# Fitting a nanobody to a TfoX/Sxy family protein

The surface this binder covers is built almost entirely from helices. Leucines, alanines and glycines lie along it, mixed with acidic and basic side chains. It belongs to a TfoX/Sxy family protein from a Rhodocyclaceae bacterium, possibly just one domain of that protein.

Target sequence: MSAPAPNTGPLEHLPNLGPKSAAWLAQVGIRDTATLRALGVEEALRRLLAAGMNPSLNLAYALHAGLDGRHWQSLGPEERSGLILLMDGLRAARRDAAADRAD

Starting nanobody: EVQLVESGGGLVQPGGSLRLSCAASGYQSKPYISGWYRQAPGKGREFVAAIFRTSETTYADSVKGRFTISRDNSKNTVYLQMNSLRAEDTAVYYCAALEKGYYLRVYWGQGTQVTVSS

Predicted structure:
Amino acid sequence: MSAPAPNTGPLEHLPNLGPKSAAWLAQVGIRDTATLRALGVEEALRRLLAAGMNPSLNLAYALHAGLDGRHWQSLGPEERSGLILLMDGLRAARRDAAADRAD
Amino acid sequence: EVQLVESGGGLVQPGGSLRLSCAASGYQSKPYISGWYRQAPGKGREFVAAIFRTSETTYADSVKGRFTISRDNSKNTVYLQMNSLRAEDTAVYYCAALEKGYYLRVYWGQGTQVTVSS
């Protein structure tokens, strides 16, 4: 049985998470794996979008898989579809909110 | 076990309306997000609409203003009201629900055919 990712540790230890993405997460208060796990992938992505960043679907894959100690390439079709649904929904919600305010 | 059962698809003329239903049974009472996707022949799956646990709703640009997603928590059912239907809306419509948890488990319905044809 593979050892899972530690509950604490630098975000760069997650598979396929680069320093740019780690810096984005740090700017929204997410500096380690324990914080990411406590907040969850949905809240992490909401904060990035609210801060005006443009998180990719690959970032969503990396966050989810990394909390389970896996590479994103091991994600099955159902997990990927769930992350696509989440990201599609969050991006659309941000566009709607911005349009309402911009008048 | 969670099952999503779609209903309400069918054949409709352009400009017509249909209301799709997605009834959930099993363990799921309040998912993070519920939504609809569609897939036309020879095309990839396309996001249509979603409703969050907070009741916030979102739509693809191609359906905004014509489709309305809603939810009845007492019946564990999500709806898609489709108005002003066009030929380009012809597709198999799938409902989906994303369960809360560290593992993002998504459940899919089997799909219901919507055909818009004169």
């Amino acid at each position: 049985m593979s050892a899972p990712a530690p509950n604490t540790g630098p975000l760069e230890h997650l598979p396929n998470l680069g320093p740019k993405s780690a810096a984005w997460l740090a700017q929204v208060g997410i500096r380690d794996t324990a914080t990411l796990r406590a907040l969850g992938v949905e809240e992490a992505l909401r904060r990035l979008l609210a801060a005006g960043m443009n998180p990719s679907l690959n970032l969503a894959y990396a966050l989810h898989a990394g909390l389970d100690g896996r590479h994103w390439q091991s994600l099955g079709p159902e997990e990927r579809s769930g992350l696509i649904l989440l990201m599609d929904g969050l991006r659309a919600a941000r566009r709607d909110a911005a349009a309402d305010r911009a008048d | 076990e969670v099952q999503l059962v779609e209903s309400g698809g069918g054949l409709v003329q352009p400009g017509g309306s249909l209301r799709l239903s997605c009834a959930a049974s099993g363990y799921q009472s309040k998912p993070y997000i519920s939504g609809w996707y569609r897939q036309a022949p020879g095309k990839g799956r396309e996001f249509v609409a979603a409703i969050f646990r907070t009741s916030e709703t979102t739509y693809a640009d191609s359906v905004k203003g014509r489709f309305t997603i809603s939810r009845d928590n007492s019946k564990n059912t999500v709806y898609l009201q489709m108005n002003s239907l066009r030929a380009e809306d012809t597709a198999v419509y799938y409902c989906a629900a994303l369960e809360k948890g560290y593992y993002l488990r998504v459940y899919w319905g089997q799909g219901t055919q919507v055909t818009v044809s004169s």

Every structure and outcome here is computed, and no binding has been measured. Residues are numbered sequentially along each chain, without an antibody numbering scheme. Each trial changes the incumbent, meaning the best design so far, and is compared with it. The starting nanobody has no reliably predicted placement on the target, so its contacts are unknown.

## Trial 1: L104I

The binder's Leu104, in CDR3, has no known partner and becomes its isomer isoleucine. The change is predicted to be harmless but brings no gain. The placement stays uncertain, and the incumbent is kept.

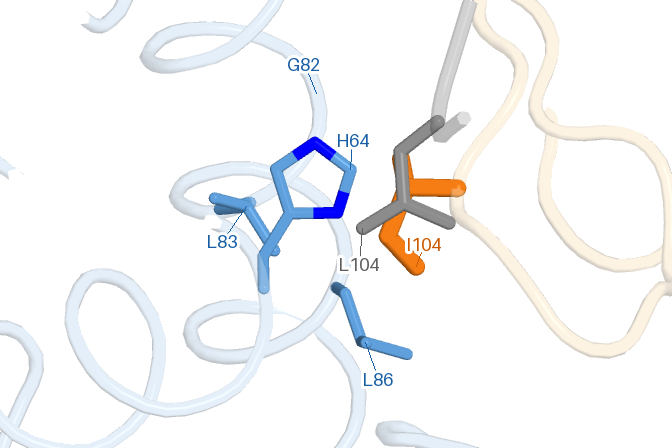
L104I near target His64, Gly82, Leu83 and Leu86, with the old side chain gray, the new one orange and target residues blue. Dashes in these pictures mark polar contacts in a single prediction; the discussion ignores those that don't recur across predictions.

## Trial 2: F52Y, T58Q, L98Y

In the binder's CDR2, Phe52 gains a hydroxyl and Thr58 becomes a longer amide, while Leu98 in CDR3 turns aromatic. None has established contacts. The variant underperforms in silico and is dropped. All three side chains grow, but without a dependable complex we cannot say which one matters.

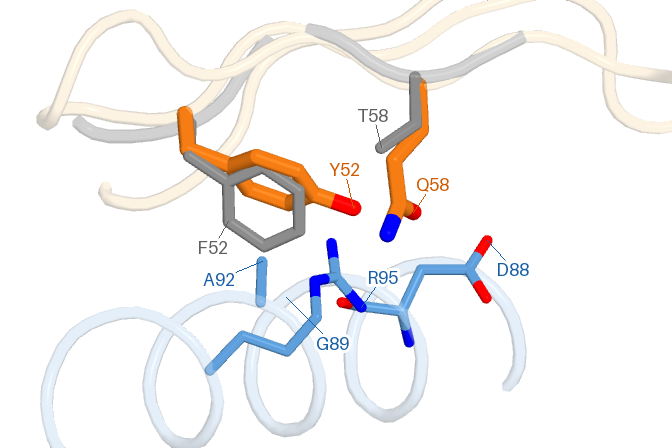
F52Y and T58Q with target Asp88, Gly89, Ala92 and Arg95.

## Trial 3: A50K

Lysine replaces the binder's Ala50, a CDR2 residue with no assigned contacts. This is predicted to be harmful and is discarded. A long, charged chain may be hard to fit where a methyl group sat, though no contacts confirm that.

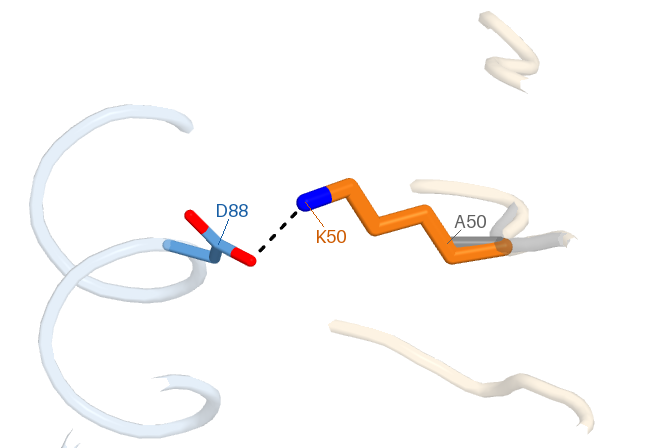
A50K beside target Asp88.

## Trial 4: F52V, L98I

Binder residues Phe52 and Leu98, still without known partners, both become beta-branched, meaning that the side chain forks next to the backbone. The incumbent outperforms this pair in silico and stays. The variant's placement is too uncertain to explain why.

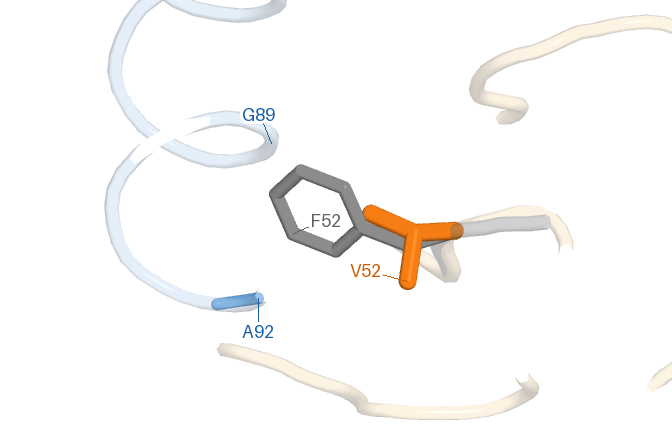
F52V with target Gly89 and Ala92.

## Trial 5: I33L, V106A

The binder's Ile33 in CDR1 becomes leucine, and Val106 in CDR3 shrinks to alanine. Neither has defined contacts. Together they are predicted to be harmless, with no advantage. No trustworthy interface emerges, and neither change is kept.

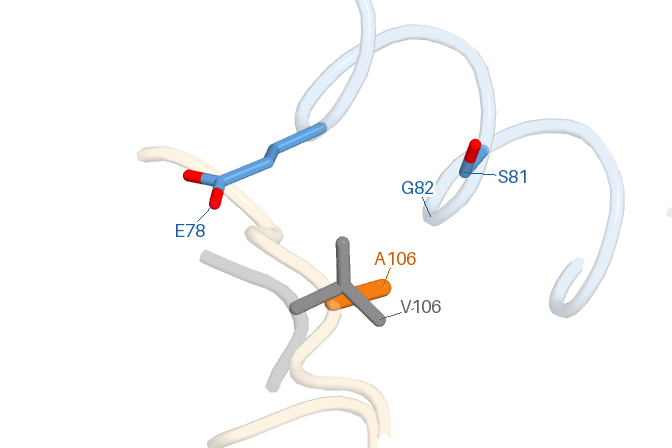
V106A near target Glu78, Ser81 and Gly82.

## Trial 6: F52Y, Y102D

Tyrosine again replaces the binder's Phe52, and Tyr102 in CDR3 trades its ring for a short acid. What either touches is unknown. Underperforming in silico, the variant is set aside. Losing the ring could remove useful packing surface, but the two changes cannot be separated.

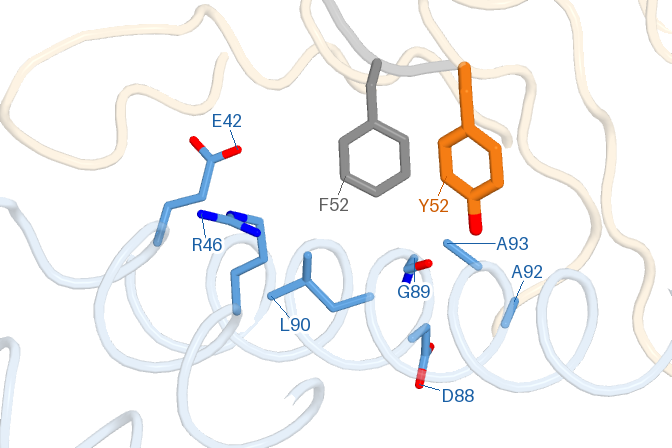
F52Y among target Glu42, Arg46, Asp88, Gly89, Leu90, Ala92 and Ala93.

## Trial 7: I33W, Y103E

The binder's Ile33 grows into tryptophan and its CDR3 Tyr103 becomes glutamate, both at sites with no established partners. The combination is predicted to be harmful and is dropped. Added bulk or added charge could be responsible, and there are no reliable contacts to decide between them.

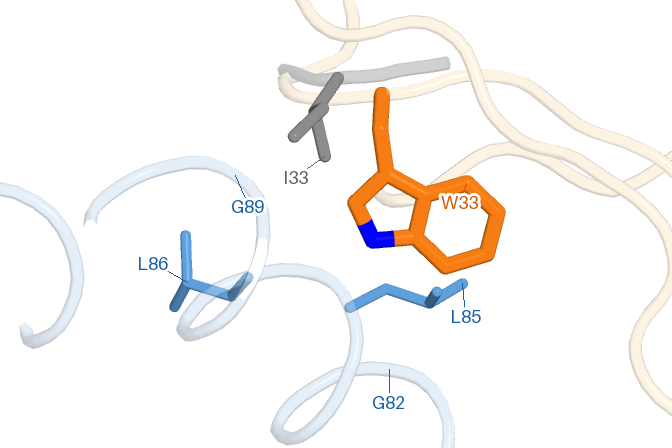
I33W with target Gly82, Leu85, Leu86 and Gly89.

## Trial 8: T58V, L98A, V106A

The binder's Thr58 swaps its hydroxyl for a methyl, while Leu98 and Val106 are trimmed to alanine. None has known contacts in the incumbent. This variant outperforms it in silico by a wide margin, and all three changes are carried forward.

The model now places the nanobody with confidence. Val58 rests on target Gly89, Ala92 and Ala93, a patch of small nonpolar residues that should suit a compact hydrophobe. Ala98 grazes target Gly82 and Leu85. Ala106 lies against target Ser81, and its backbone hydrogen-bonds to that of target Glu78. Smaller CDR3 side chains plausibly let the helix approach more closely. No single change earns the credit, and V106A gave no gain when paired with I33L.

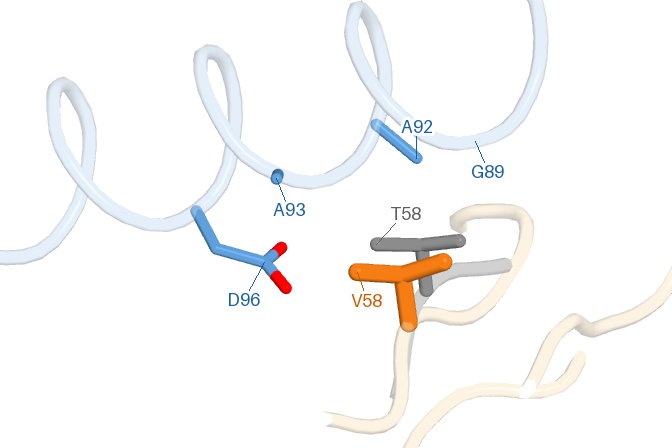
T58V with target Gly89, Ala92, Ala93 and Asp96.

## Trial 9: Y32F

The binder's Tyr32 in CDR1 lies against target Glu42 and Leu86. Removing its hydroxyl is predicted to be harmless, without any gain, so tyrosine stays. Phe32 keeps the Glu42 contact and loses Leu86, suggesting that neither the hydroxyl nor that Leu86 contact contributes much in this design.

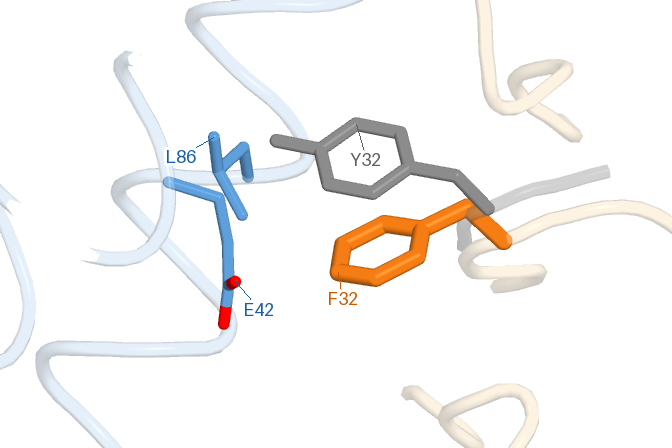
Y32F with target Glu42 and Leu86.

## Trial 10: Y59L

Tyr59, in the binder's CDR2, only brushes target Ala92. With leucine there, the design performs about equally in silico, and the incumbent holds. Leu59 makes the same faint contact, so this position probably lies too far out for the ring to matter.

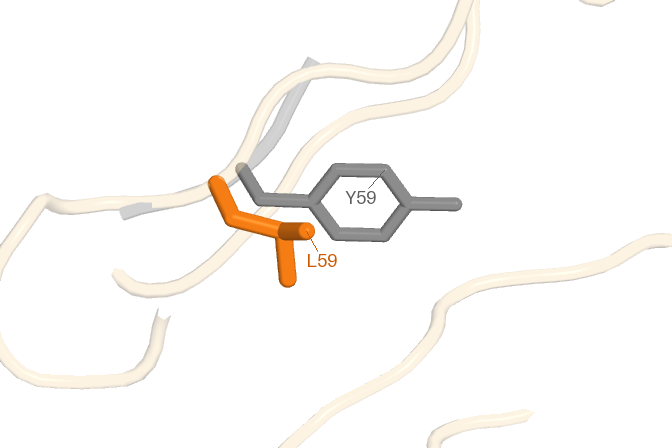
Y59L, with no target residue close enough to be drawn.

## Trial 11: V58Q, A106N

The binder's Val58 covers target Gly89, Ala92 and Ala93, while Ala106 meets target Ser81 and bonds to the Glu78 backbone. Both become amides. The result is predicted to be severely harmful and is rejected, and the complex can no longer be placed reliably. Larger polar groups may crowd these close contacts or be buried without partners. Either change, or both, could be responsible.

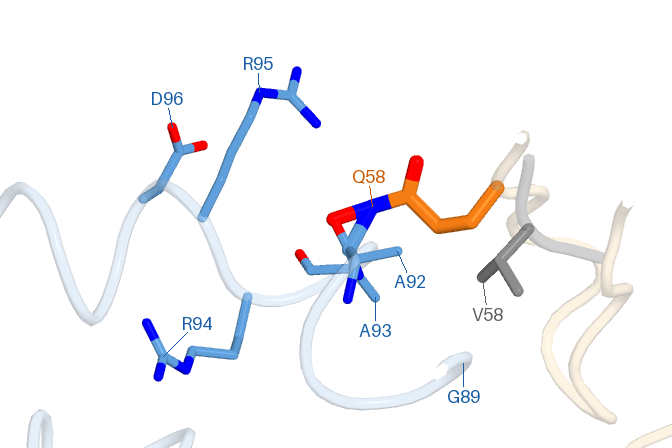
V58Q with target Gly89 and Ala92 through Asp96.

## Trial 12: I33L

The binder's Ile33, which now touches target Leu85, becomes leucine. This is predicted to be helpful, and the variant becomes the incumbent.

Leu33 reaches both Leu85 and Leu86 of the target, and the neighboring binder Tyr32 gains a hydrogen bond to target Glu42. Moving the branch one carbon outward seems to fit the leucine pair better. The same change brought nothing alongside V106A in trial 5, perhaps because such fine adjustment only counts once the binder is seated.

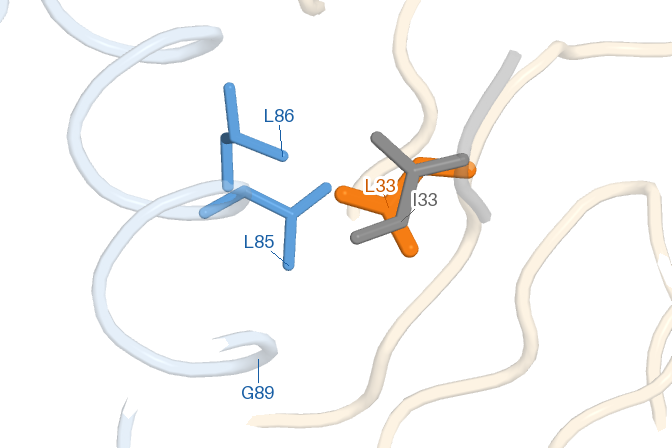
I33L with target Leu85, Leu86 and Gly89.

## Trial 13: P31D

Aspartate replaces the binder's Pro31, a CDR1 residue with no consistent target contact. The change is predicted to be harmless but no better, and is not adopted. Asp31 finds no regular partner either. Packing is lost between binder Tyr32 and target Glu42, and between binder Leu104 and target Leu83, apparently at little cost.

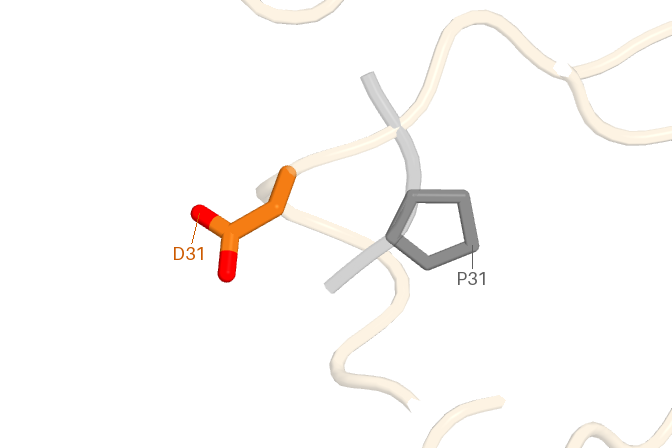
P31D, with no target residue near enough to be shown.

## Trial 14: L33M, G35L, F52N

In the binder, Leu33 sits on target Leu85 and Leu86, Gly35 in CDR1 grazes Leu85, and Phe52 covers target Gly89 and Leu90. They become methionine, leucine and asparagine, respectively. The variant underperforms badly in silico and is discarded, with no dependable placement left. Leucine may lack room at position 35, and asparagine offers little of the ring's nonpolar surface, but the individual effects are unresolved.

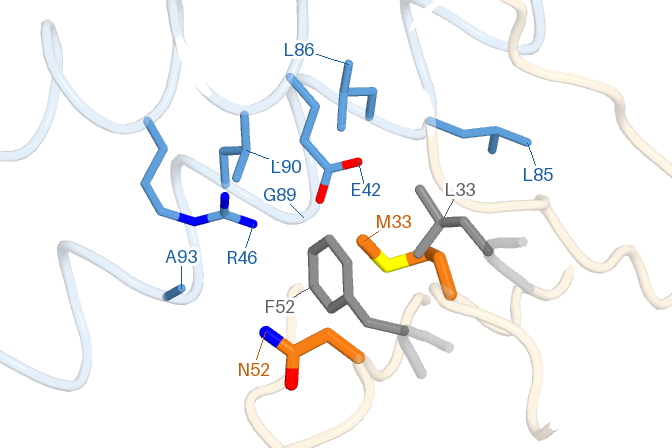
L33M and F52N with target Glu42, Arg46, Leu85, Leu86, Gly89, Leu90 and Ala93.

## Trial 15: R53G, L104I

The binder's Arg53 in CDR2, which has no lasting target contact, becomes glycine. Leu104, nestled against target Gly82, Leu83 and Leu86, becomes isoleucine. The pair outperforms the incumbent in silico and takes its place.

Ile104 keeps the same partners, and Gly53 has none. Binder Phe52 now extends to target Glu42 and Leu86, while a backbone hydrogen bond between binder Tyr103 and target His64 disappears. Glycine may free CDR2 to seat the neighboring ring better. That is an inference, since L104I was tested alone only in the starting design.

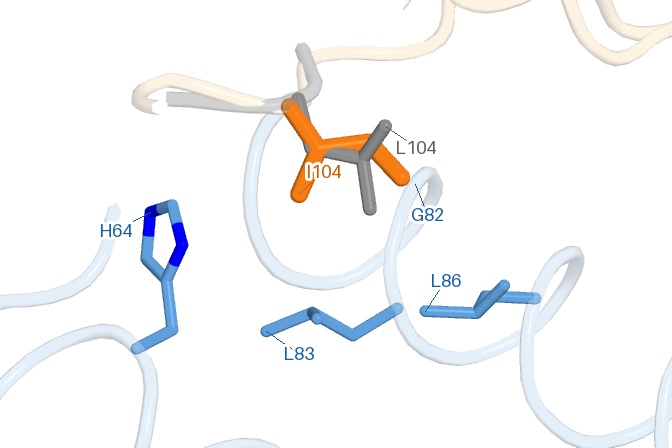
L104I with target His64, Gly82, Leu83 and Leu86.

## Trial 16: G35R, T57S, Y107G

The binder's Gly35 lightly touches target Leu85, Thr57 in CDR2 skims target Asp96, and Tyr107 in CDR3 leans on target Glu78. They become arginine, serine and glycine, respectively. The set is predicted to be very harmful, so the incumbent remains.

The placement becomes uncertain again. Both variants that enlarge position 35 fare very poorly, which suggests limited room there, although each carries other changes. Losing the Tyr107 ring may also contribute.

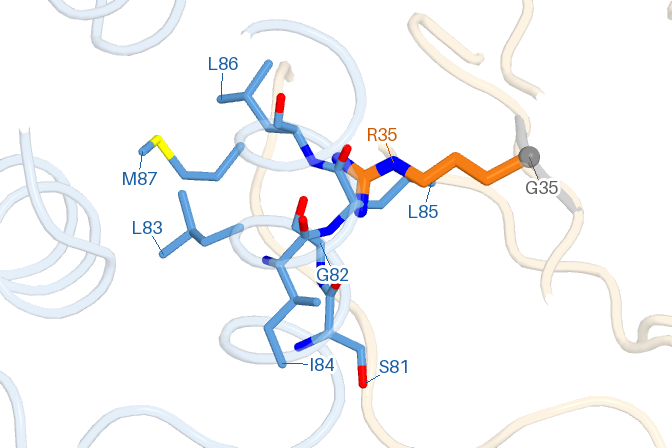
G35R near target Ser81 through Met87.

## What this target wants from a binder

The best design comes from trial 15 and carries I33L, R53G, T58V, L98A, L104I and V106A. It far outperforms the start in silico, with a confidently modelled interface.

Final sequence: EVQLVESGGGLVQPGGSLRLSCAASGYQSKPYLSGWYRQAPGKGREFVAAIFGTSETVYADSVKGRFTISRDNSKNTVYLQMNSLRAEDTAVYYCAAAEKGYYIRAYWGQGTQVTVSS

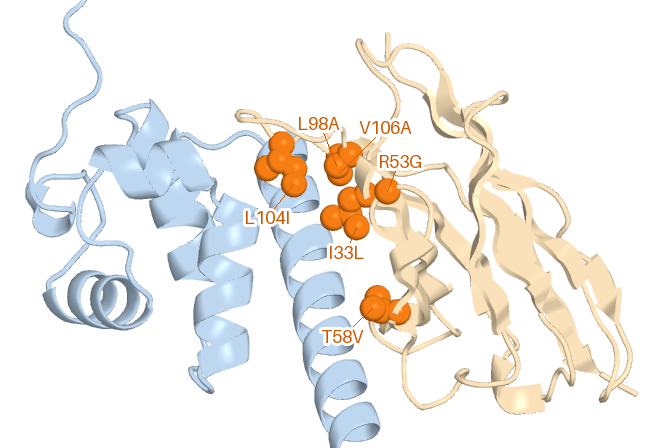
The final complex, with the target pale blue, the binder pale orange and side chains that differ from the start as orange spheres.

The predictions favor close nonpolar packing along the target helix from Glu78 to Asp96. The binder supplies leucine at 33 for Leu85 and Leu86, an aromatic ring at 52 for Leu86, Gly89 and Leu90, and an aliphatic side chain at 104 for Gly82, Leu83 and Leu86. Where the helix presents small residues, the favored partners are compact too: valine at 58 and alanine at 98 and 106. Glycine at 53 accompanies better ring packing at 52.

Polar contacts surround this core, though most were not tested individually. Binder Tyr32 hydrogen-bonds to target Glu42, Tyr102 to Arg37 and the Leu67 and Asp68 backbone, and Tyr103 to Asp68. Binder Glu56 forms a salt bridge with target Arg46, while binder Arg105 and Tyr107 lie against target Glu78. The framework contributes as well: its Tyr37 and Trp108 hydrogen-bond to target Asp88 and Ser81, its Phe47 covers Asp88 and Ala92, and its Lys64 pairs with Asp96.

The predictions argue against lysine at binder position 50. Less directly, since these changes came in groups, they discourage bulk at 35, amides at 58 and 106, replacing Phe52, and removing the rings at 102, 103 and 107. Positions 31 and 59 tolerate the changes tried but offer no predicted gain.